Biochemist: A cysteine lies on one of the helices at this site, with alanines and glutamines nearby. The target is a DUF4936 family protein from Leeia, possibly just one domain of it, and the binder is a 94-residue minibinder.

Target: MSLSLYVYYKVAPTEQAALWPAVQQLQACLTALCQRFELQHRCDDASTWMECYLGITDRDAFQQHMQAALQSIPQPWPARHEEWFTPLDFPQQR

Starting binder: MNFEEQIEEIIEFLEENIKKIKELKSQIKQFFTLLNMAKANENNPEMQRRLIKSLKRLAEVLLDQYEDEEIQEFLEEIEEKIEELEEIFEEETQ

The two are predicted to dock like this:
Amino acid sequence: MSLSLYVYYKVAPTEQAALWPAVQQLQACLTALCQRFELQHRCDDASTWMECYLGITDRDAFQQHMQAALQSIPQPWPARHEEWFTPLDFPQQR
Amino acid sequence: MNFEEQIEEIIEFLEENIKKIKELKSQIKQFFTLLNMAKANENNPEMQRRLIKSLKRLAEVLLDQYEDEEIQEFLEEIEEKIEELEEIFEEETQ
Repeated sequence: MSLSLYVYYKVAPTEQAALWPAVQQLQACLTALCQRFELQHRCDDASTWMECYLGITDRDAFQQHMQAALQSIPQPWPARHEEWFTPLDFPQQR
Repeated sequence: MNFEEQIEEIIEFLEENIKKIKELKSQIKQFFTLLNMAKANENNPEMQRRLIKSLKRLAEVLLDQYEDEEIQEFLEEIEEKIEELEEIFEEETQ
């Protein structure tokens, strides 16, 4: 099963320079547990960031390792909003 | 030297230097986590390959984030040892 995790939060402009490298470290730590990751911001709000993790096969392992990585990175993290998705497979069956 | 022996070599190198480079204490913990995961996955070459990629990416990210010469030299040595680990992995899985 291939899962996607989207994590978004608001980052005060004064905190963005410090948070950017922390997200790079976080995503490097998670490389083995997903196929692809990105860091984006909302088109009409550069202060709303979104981490994207695609191709996750083990949700519990991913969450456990993300939690451990977040704790090990010396950075105050904003409150993280998580949204888990699975592929939309429109059924042909009854 | 085999794959597990190289992992232990990297772990020992990190243990010897963790007290000398205090700025990287938490990042060294991240390397420990990834190395121990690679050791724990002795019968899963695909996971080991992805963990090697994670180790390489983490080293690259940290090299971009730290400008101090002593830190750079330490990270470059870690990167070299990870490259040796990758070479051993490729030889063993051919």

Structural biologist: Every structure we discuss, and every gain, loss or tie in binding, is a computational estimate, not a measurement. The binder's second and third helices face the target around that cysteine, C29. Each trial is compared with the baseline, the best design so far, beginning with the starting binder.

Biochemist: After the binder mutation Q30H, does predicted binding go down?

Structural biologist: Yes, it goes down. Q30, on helix 2, rests against the target's C29 and hydrogen-bonds to S72. Histidine keeps both contacts and reaches A69, but the binder's Q27 loses its hydrogen bond to the target's Q25. The rigid, polar ring may fit awkwardly enough to disturb a neighbor.

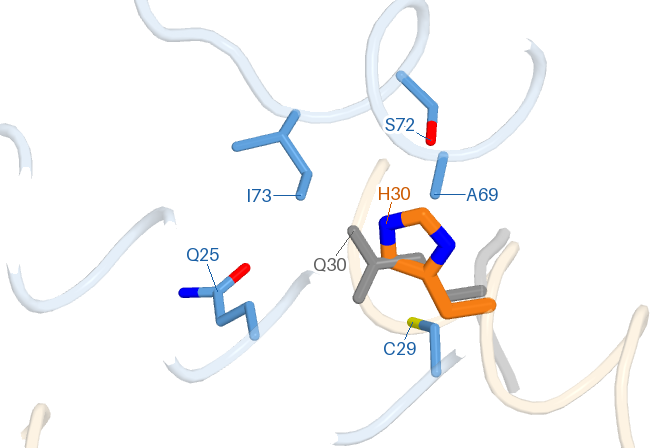
Q30H near target Q25, C29, A69 and S72, with the old side chain gray, the new one orange and target residues blue. Here and below, any dashes link polar atoms that lie close in one sampled model; some don't hold up in repeat predictions, and the text doesn't count them.

Biochemist: How would M47R, R50F, L58I and Q65N change the interaction?

Structural biologist: They are predicted to weaken it greatly, leaving no reliable bound pose. All are on helix 3. M47 only grazes the target, but R50 hydrogen-bonds to the backbone of its A32 and C34, L58 covers A28 and C29, and Q65 bonds to Q25 and the P21 backbone. Phenylalanine cannot make arginine's bonds, and asparagine may fall short of glutamine's, but I cannot single out a cause.

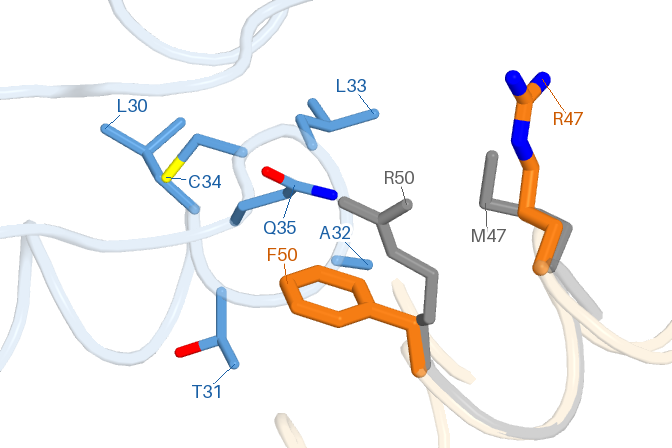
R50F and M47R laid onto the baseline pose, near target A32, L33 and C34.

Biochemist: Any binding penalty from Q30V, R50K, S54N and Q65I?

Structural biologist: Yes, a large predicted penalty, with no trustworthy placement of the binder. All four original side chains make hydrogen bonds, S54's going to the backbone of the target's A28. Valine and isoleucine cannot replace such bonds, while lysine and asparagine change their geometry. The losses may add up.

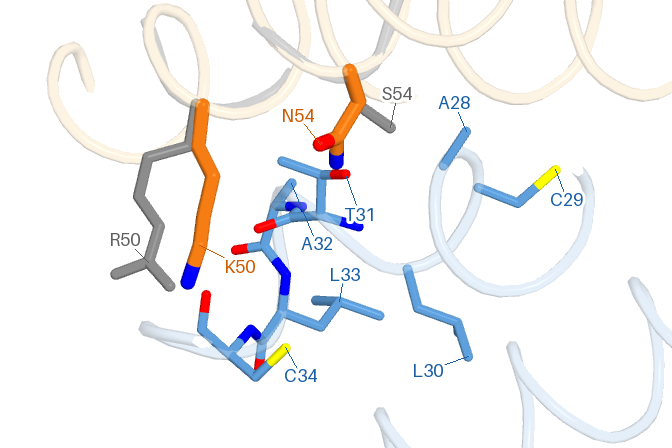
S54N and R50K laid onto the baseline pose, near target A28, A32 and C34.

Biochemist: What do Q30A, L51I, V61N and L62S do to affinity?

Structural biologist: They lower it sharply in the prediction, and the pose becomes uncertain. L51 lies against the target's A32, V61 against Q24 and Q25, and L62 against Q25. Asparagine and serine put polar groups where hydrocarbon was packed, and alanine gives up Q30's reach, so lost packing is a plausible explanation.

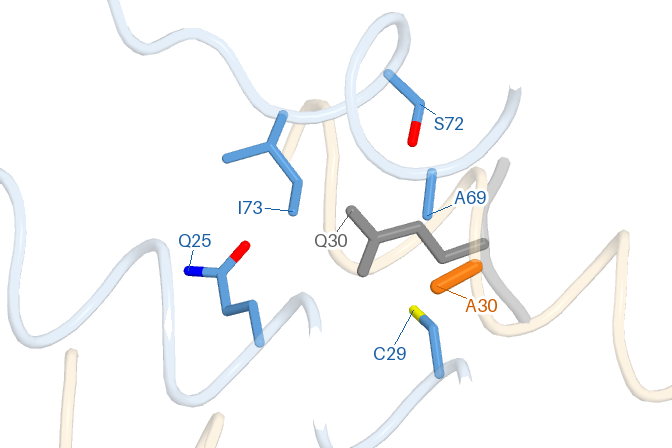
Q30A laid onto the baseline pose, near target C29 and S72.

Biochemist: Would M37L, L51H, K53S and L58I disrupt binding?

Structural biologist: Yes, predicted binding is badly disrupted, with no convincing complex. M37 leans on the target's H65 and K53 on T31. Serine is much shorter than lysine, histidine brings polarity beside A32, and isoleucine moves the branch of L58 toward the backbone. Any of these could spoil the fit.

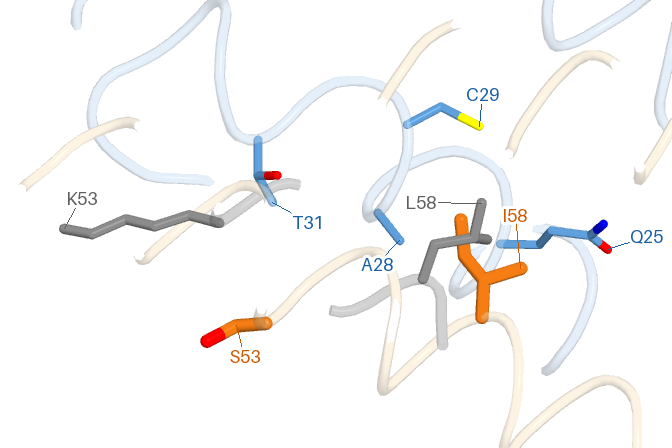
L58I and K53S near target A28, C29 and T31.

Biochemist: With R50S alone, does binding fall?

Structural biologist: Yes, it is predicted to fall steeply, and no dependable pose remains. In this baseline, arginine both touches the target's A32 and bonds to the A32 and C34 backbone. Serine is probably too small to provide either the packing or those bonds.

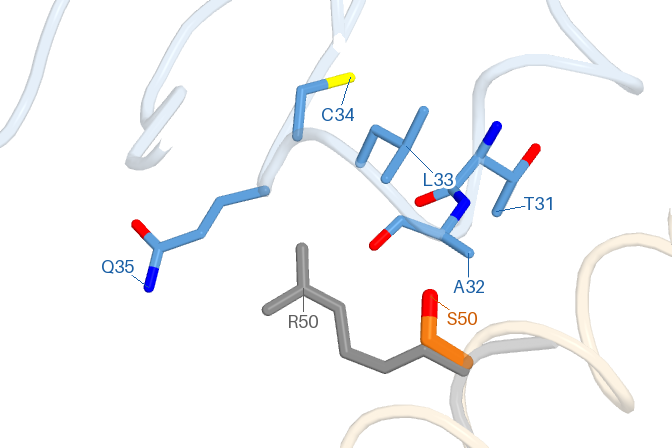
R50S laid onto the baseline pose, near target A32 and C34.

Biochemist: How would K29Q, M37K, M47F and R57N affect the interaction?

Structural biologist: They are expected to weaken it severely, with the binder's placement unresolved. K29 has no steady target contact and M47 very little. M37K puts a charge beside the target's H65, and R57N shortens a side chain lying across A28 and F37. Those two are my suspects, though neither is isolated.

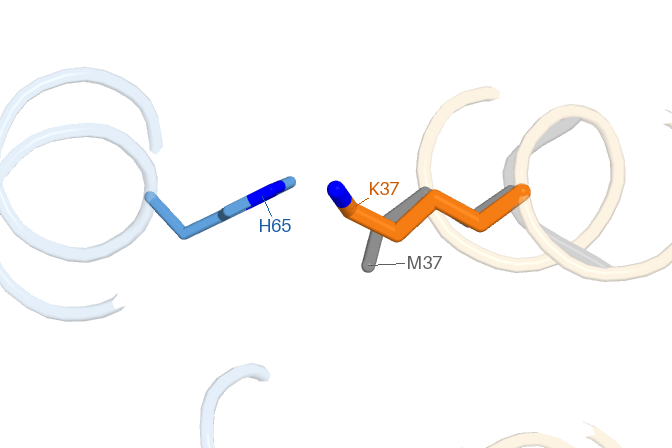
M37K laid onto the baseline pose, near target H65.

Biochemist: Is there a penalty for Q30L?

Structural biologist: None; it's a large predicted bonus, and this becomes the baseline. Leucine gives up the hydrogen bond to the target's S72 but nestles against C29, A69, S72 and I73. That mostly nonpolar pocket seems to suit it better than glutamine or histidine. Packing also spreads elsewhere: the binder's S26 meets the target's P74, M47 meets L33, and L58 meets Q25.

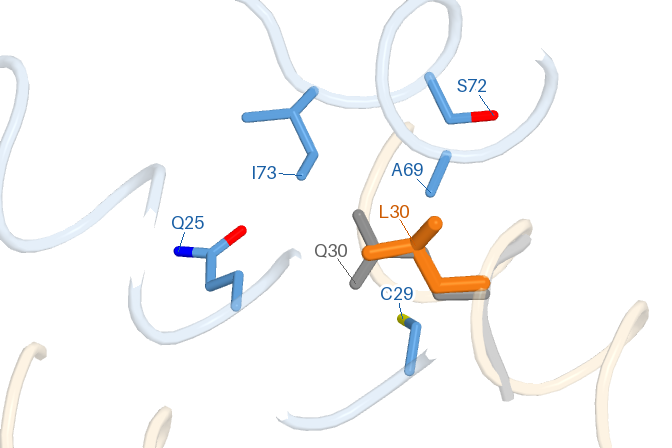
Q30L near target C29, A69, S72 and I73.

Biochemist: What do S26A, L30E, M47Q and L51I do to affinity?

Structural biologist: They lower predicted affinity drastically, and no pose is credible. Glutamate would bring a charge into the pocket leucine has just filled, which looks costly. But alanine also removes S26's bond to the target's S72 backbone, and the other mutations alter side chains touching its L33 and A32, so the blame may be shared.

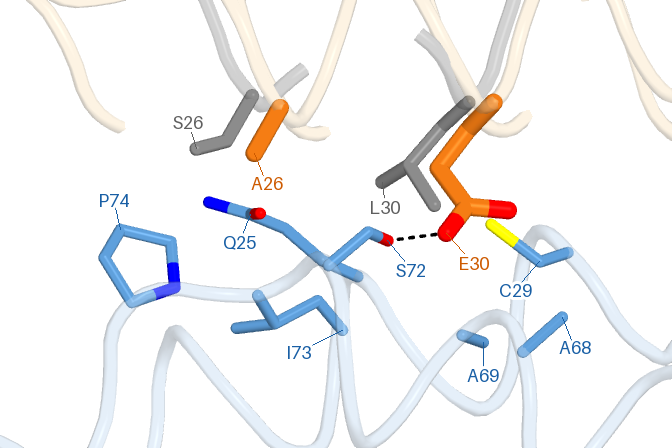
L30E and S26A near target C29, S72, I73 and P74.

Biochemist: Would I21L, T33L, R57M and I78A disrupt binding?

Structural biologist: No, they enhance predicted binding, and all four enter the baseline. The binder's T33 only brushes the target's H65, whereas leucine there settles against H65, A68 and A69. Methionine at 57 keeps arginine's contacts with A28 and F37 and adds T31, without the charge. Positions 21, in a loop, and 78, on helix 4, make no steady target contact before or after. Broader nonpolar packing is the likely reason, but no single mutation can claim the gain.

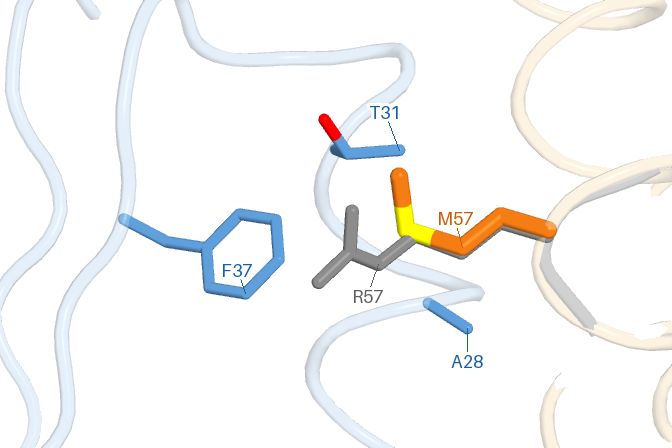
R57M near target A28, T31 and F37.

Biochemist: After S26N, does binding go down?

Structural biologist: No, it stays about level in the prediction, so the baseline keeps serine. Asparagine loses the bond to the target's S72 backbone but rests against S72 and P74. That bond appears dispensable, or the packing makes up for it.

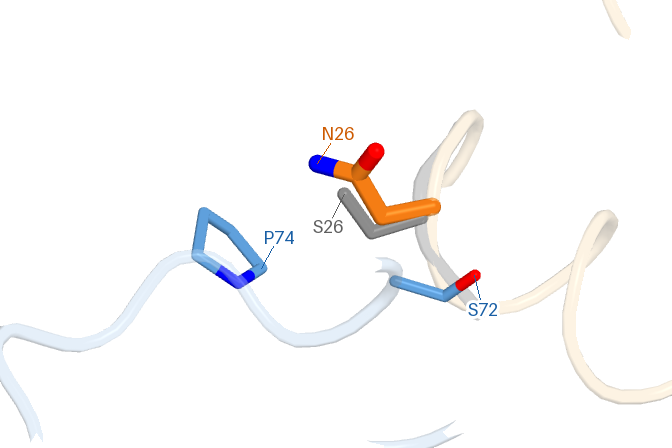
S26N near target S72 and P74.

Biochemist: How would L30F, M37F, R50W and M57I change the interaction?

Structural biologist: They would weaken it heavily, by prediction, and the binder finds no clear position. Three bulky rings arrive together: in the C29 pocket, beside the target's L33 and H65, and over A32, where R50 now only packs. Isoleucine also shortens the reach toward F37. Crowding is plausible, so hydrophobicity alone seems insufficient.

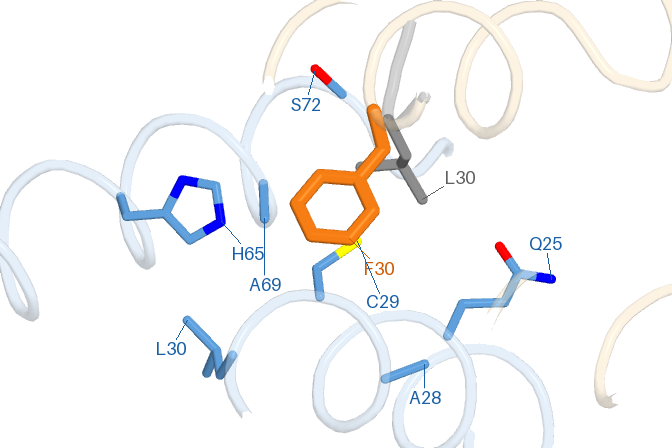
L30F laid onto the baseline pose, near target C29, A69 and S72.

Biochemist: Any penalty from L51M, L58V, L62T and Q65N?

Structural biologist: Yes, a heavy computed penalty, without a reliable complex. Methionine reshapes the contact with the target's A32. The other three shorten side chains that all meet its Q25, and L58 also covers A28 and C29. Together they may leave gaps along helix 3.

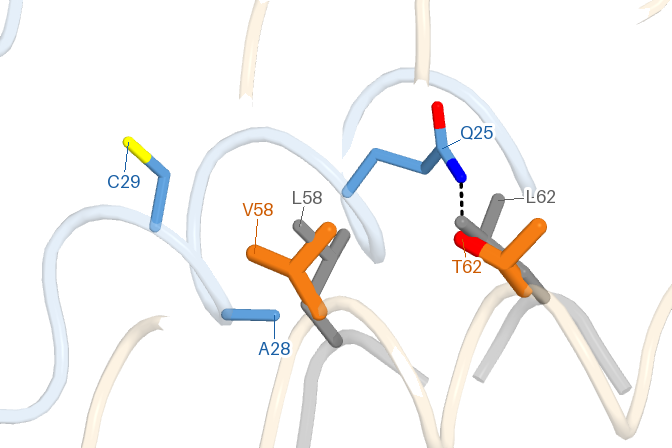
L58V and L62T near target Q25, A28 and C29.

Biochemist: What does S54Q do to affinity?

Structural biologist: It lowers predicted affinity greatly, and the pose is no longer trustworthy. Serine sits close to the target helix, bonding to the backbone of A28 and C29 and touching A32. Glutamine can form hydrogen bonds too, but is probably too long for this space.

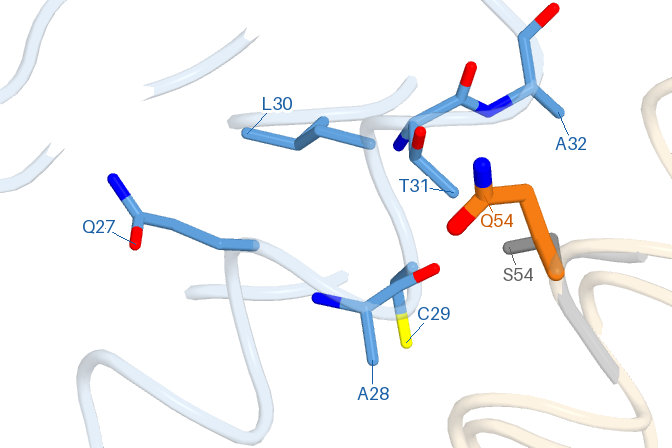
S54Q laid onto the baseline pose, near target A28, C29 and A32.

Biochemist: Would L62K disrupt binding?

Structural biologist: Yes, severely in the model, leaving no dependable pose. Leucine touches only the target's Q25, which hardly explains so large an effect. Perhaps lysine's charge is poorly accommodated, or leucine also supports the binder's own fold.

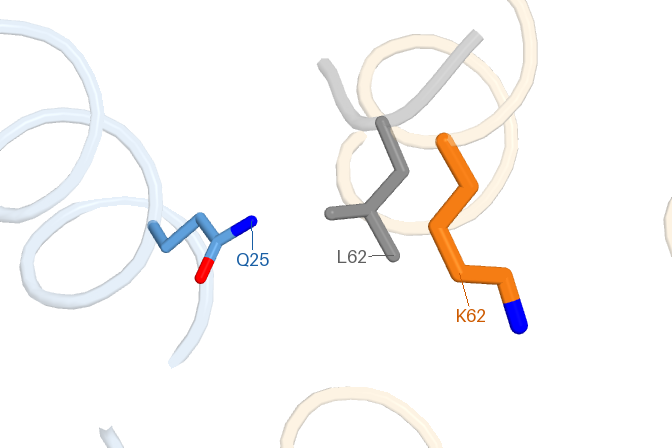
L62K near target Q25.

Biochemist: With L34I, S54N, M57Y and Q65I, does binding drop?

Structural biologist: Yes, predicted binding drops, though the binder still docks. I34 keeps leucine's contact with the target's C29, and Y57 keeps methionine's partners. N54 trades the A28 bond for bonds to T31 and the A32 backbone, retaining the one to C29. I65 touches P21 and Q25 but cannot hydrogen-bond to them. Elsewhere, the binder's L30 gains Q25 and V61 gains A28, while S26 and L30 lose their hold on S72, and L58 loses Q25. The new contacts apparently fail to repay those losses.

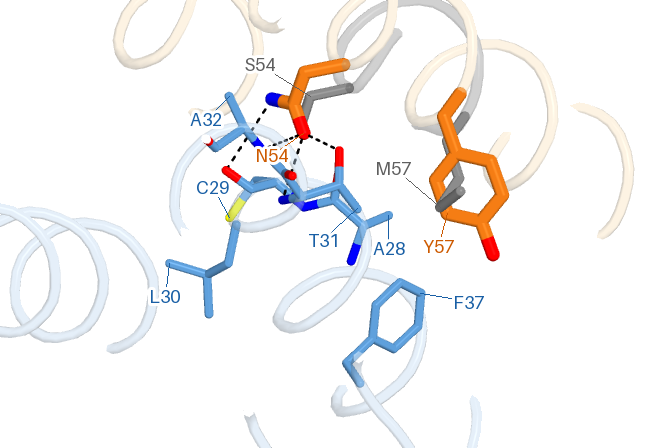
S54N and M57Y near target A28, C29, T31, A32 and F37.

Biochemist: How would R50N change the interaction?

Structural biologist: It likely wouldn't change it; the prediction is about even, and arginine stays. Both side chains simply lie against the target's A32. Unlike the starting design, where serine proved so costly, this baseline has no backbone bonds from R50 to lose. That may explain the tolerance, or asparagine may just be large enough.

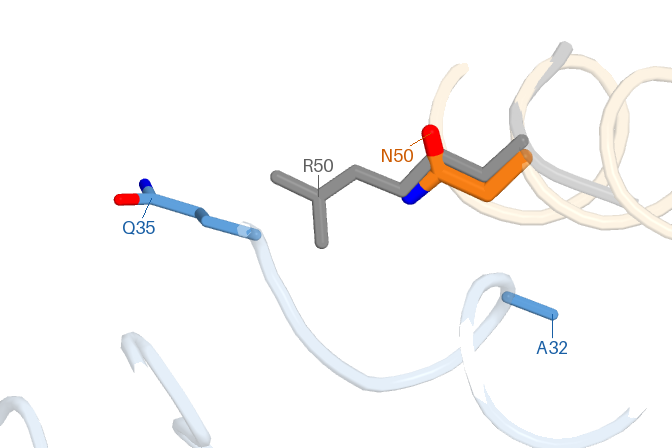
R50N near target A32 and Q35.

Biochemist: Any penalty from L30I, L51K, S54W and Q65R?

Structural biologist: Yes, a large one is predicted, with no convincing bound arrangement. Tryptophan is hard to fit where serine approaches the target's backbone. Isoleucine also changes the shape in the C29 pocket, and lysine and arginine bring charges beside A32 and Q25. Their separate effects are unknown.

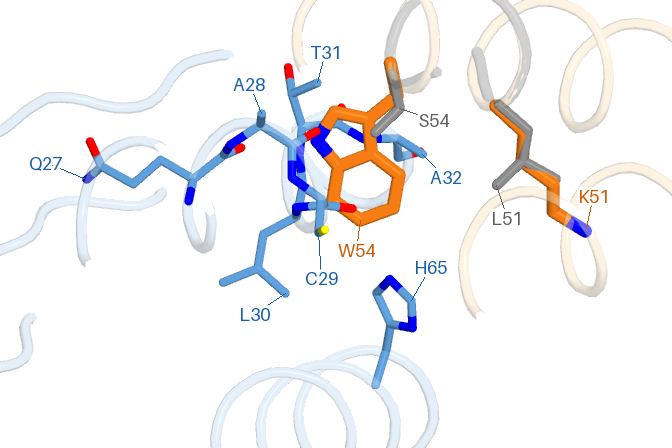
S54W and L51K laid onto the baseline pose, near target A28, C29 and A32.

Biochemist: Which design comes out best overall?

Structural biologist: The one carrying Q30L together with I21L, T33L, R57M and I78A. Its predicted binding is far better than the starting binder's, and its interface is modelled with confidence.

Final binder: MNFEEQIEEIIEFLEENIKKLKELKSQIKLFFLLLNMAKANENNPEMQRRLIKSLKMLAEVLLDQYEDEEIQEFLEEAEEKIEELEEIFEEETQ

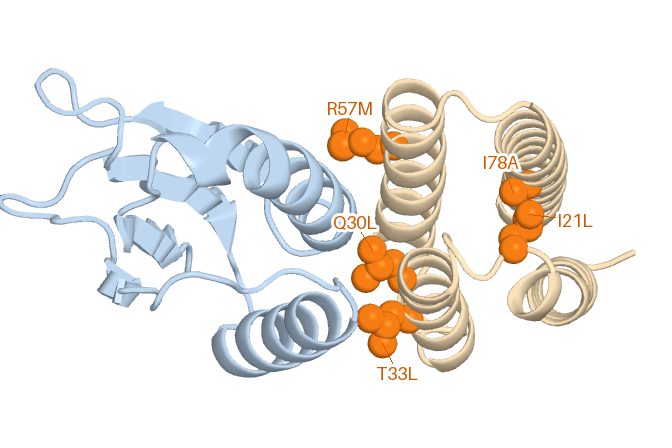
The final complex, with the target pale blue, the binder pale orange and side chains that differ from the start as orange spheres.

Biochemist: So what does this target want from a binder?

Structural biologist: The predictions favor fitted nonpolar side chains around its C29. The clearest case is leucine at binder position 30, against the target's C29, A69, S72 and I73. Leucine at 33, over H65, A68 and A69, and methionine at 57, over A28, T31 and F37, are favored as part of a group. The binder's L34, M37, L51, L58 and V61 extend that surface, though none is tested alone.

They also favor a small serine at 54 for bonding to the target's backbone, and leucine at 62 against Q25. Glutamine at 65 supplies hydrogen bonds to P21 and Q25, although it only ever changes alongside other residues. Positions 26 and 50 each accept asparagine in the improved design.

The predictions argue against histidine at 30, glutamine at 54, lysine at 62 and, at least in the starting design, serine at 50. More tentatively, they discourage combining bulky rings, new charges or shortened side chains across the packed face.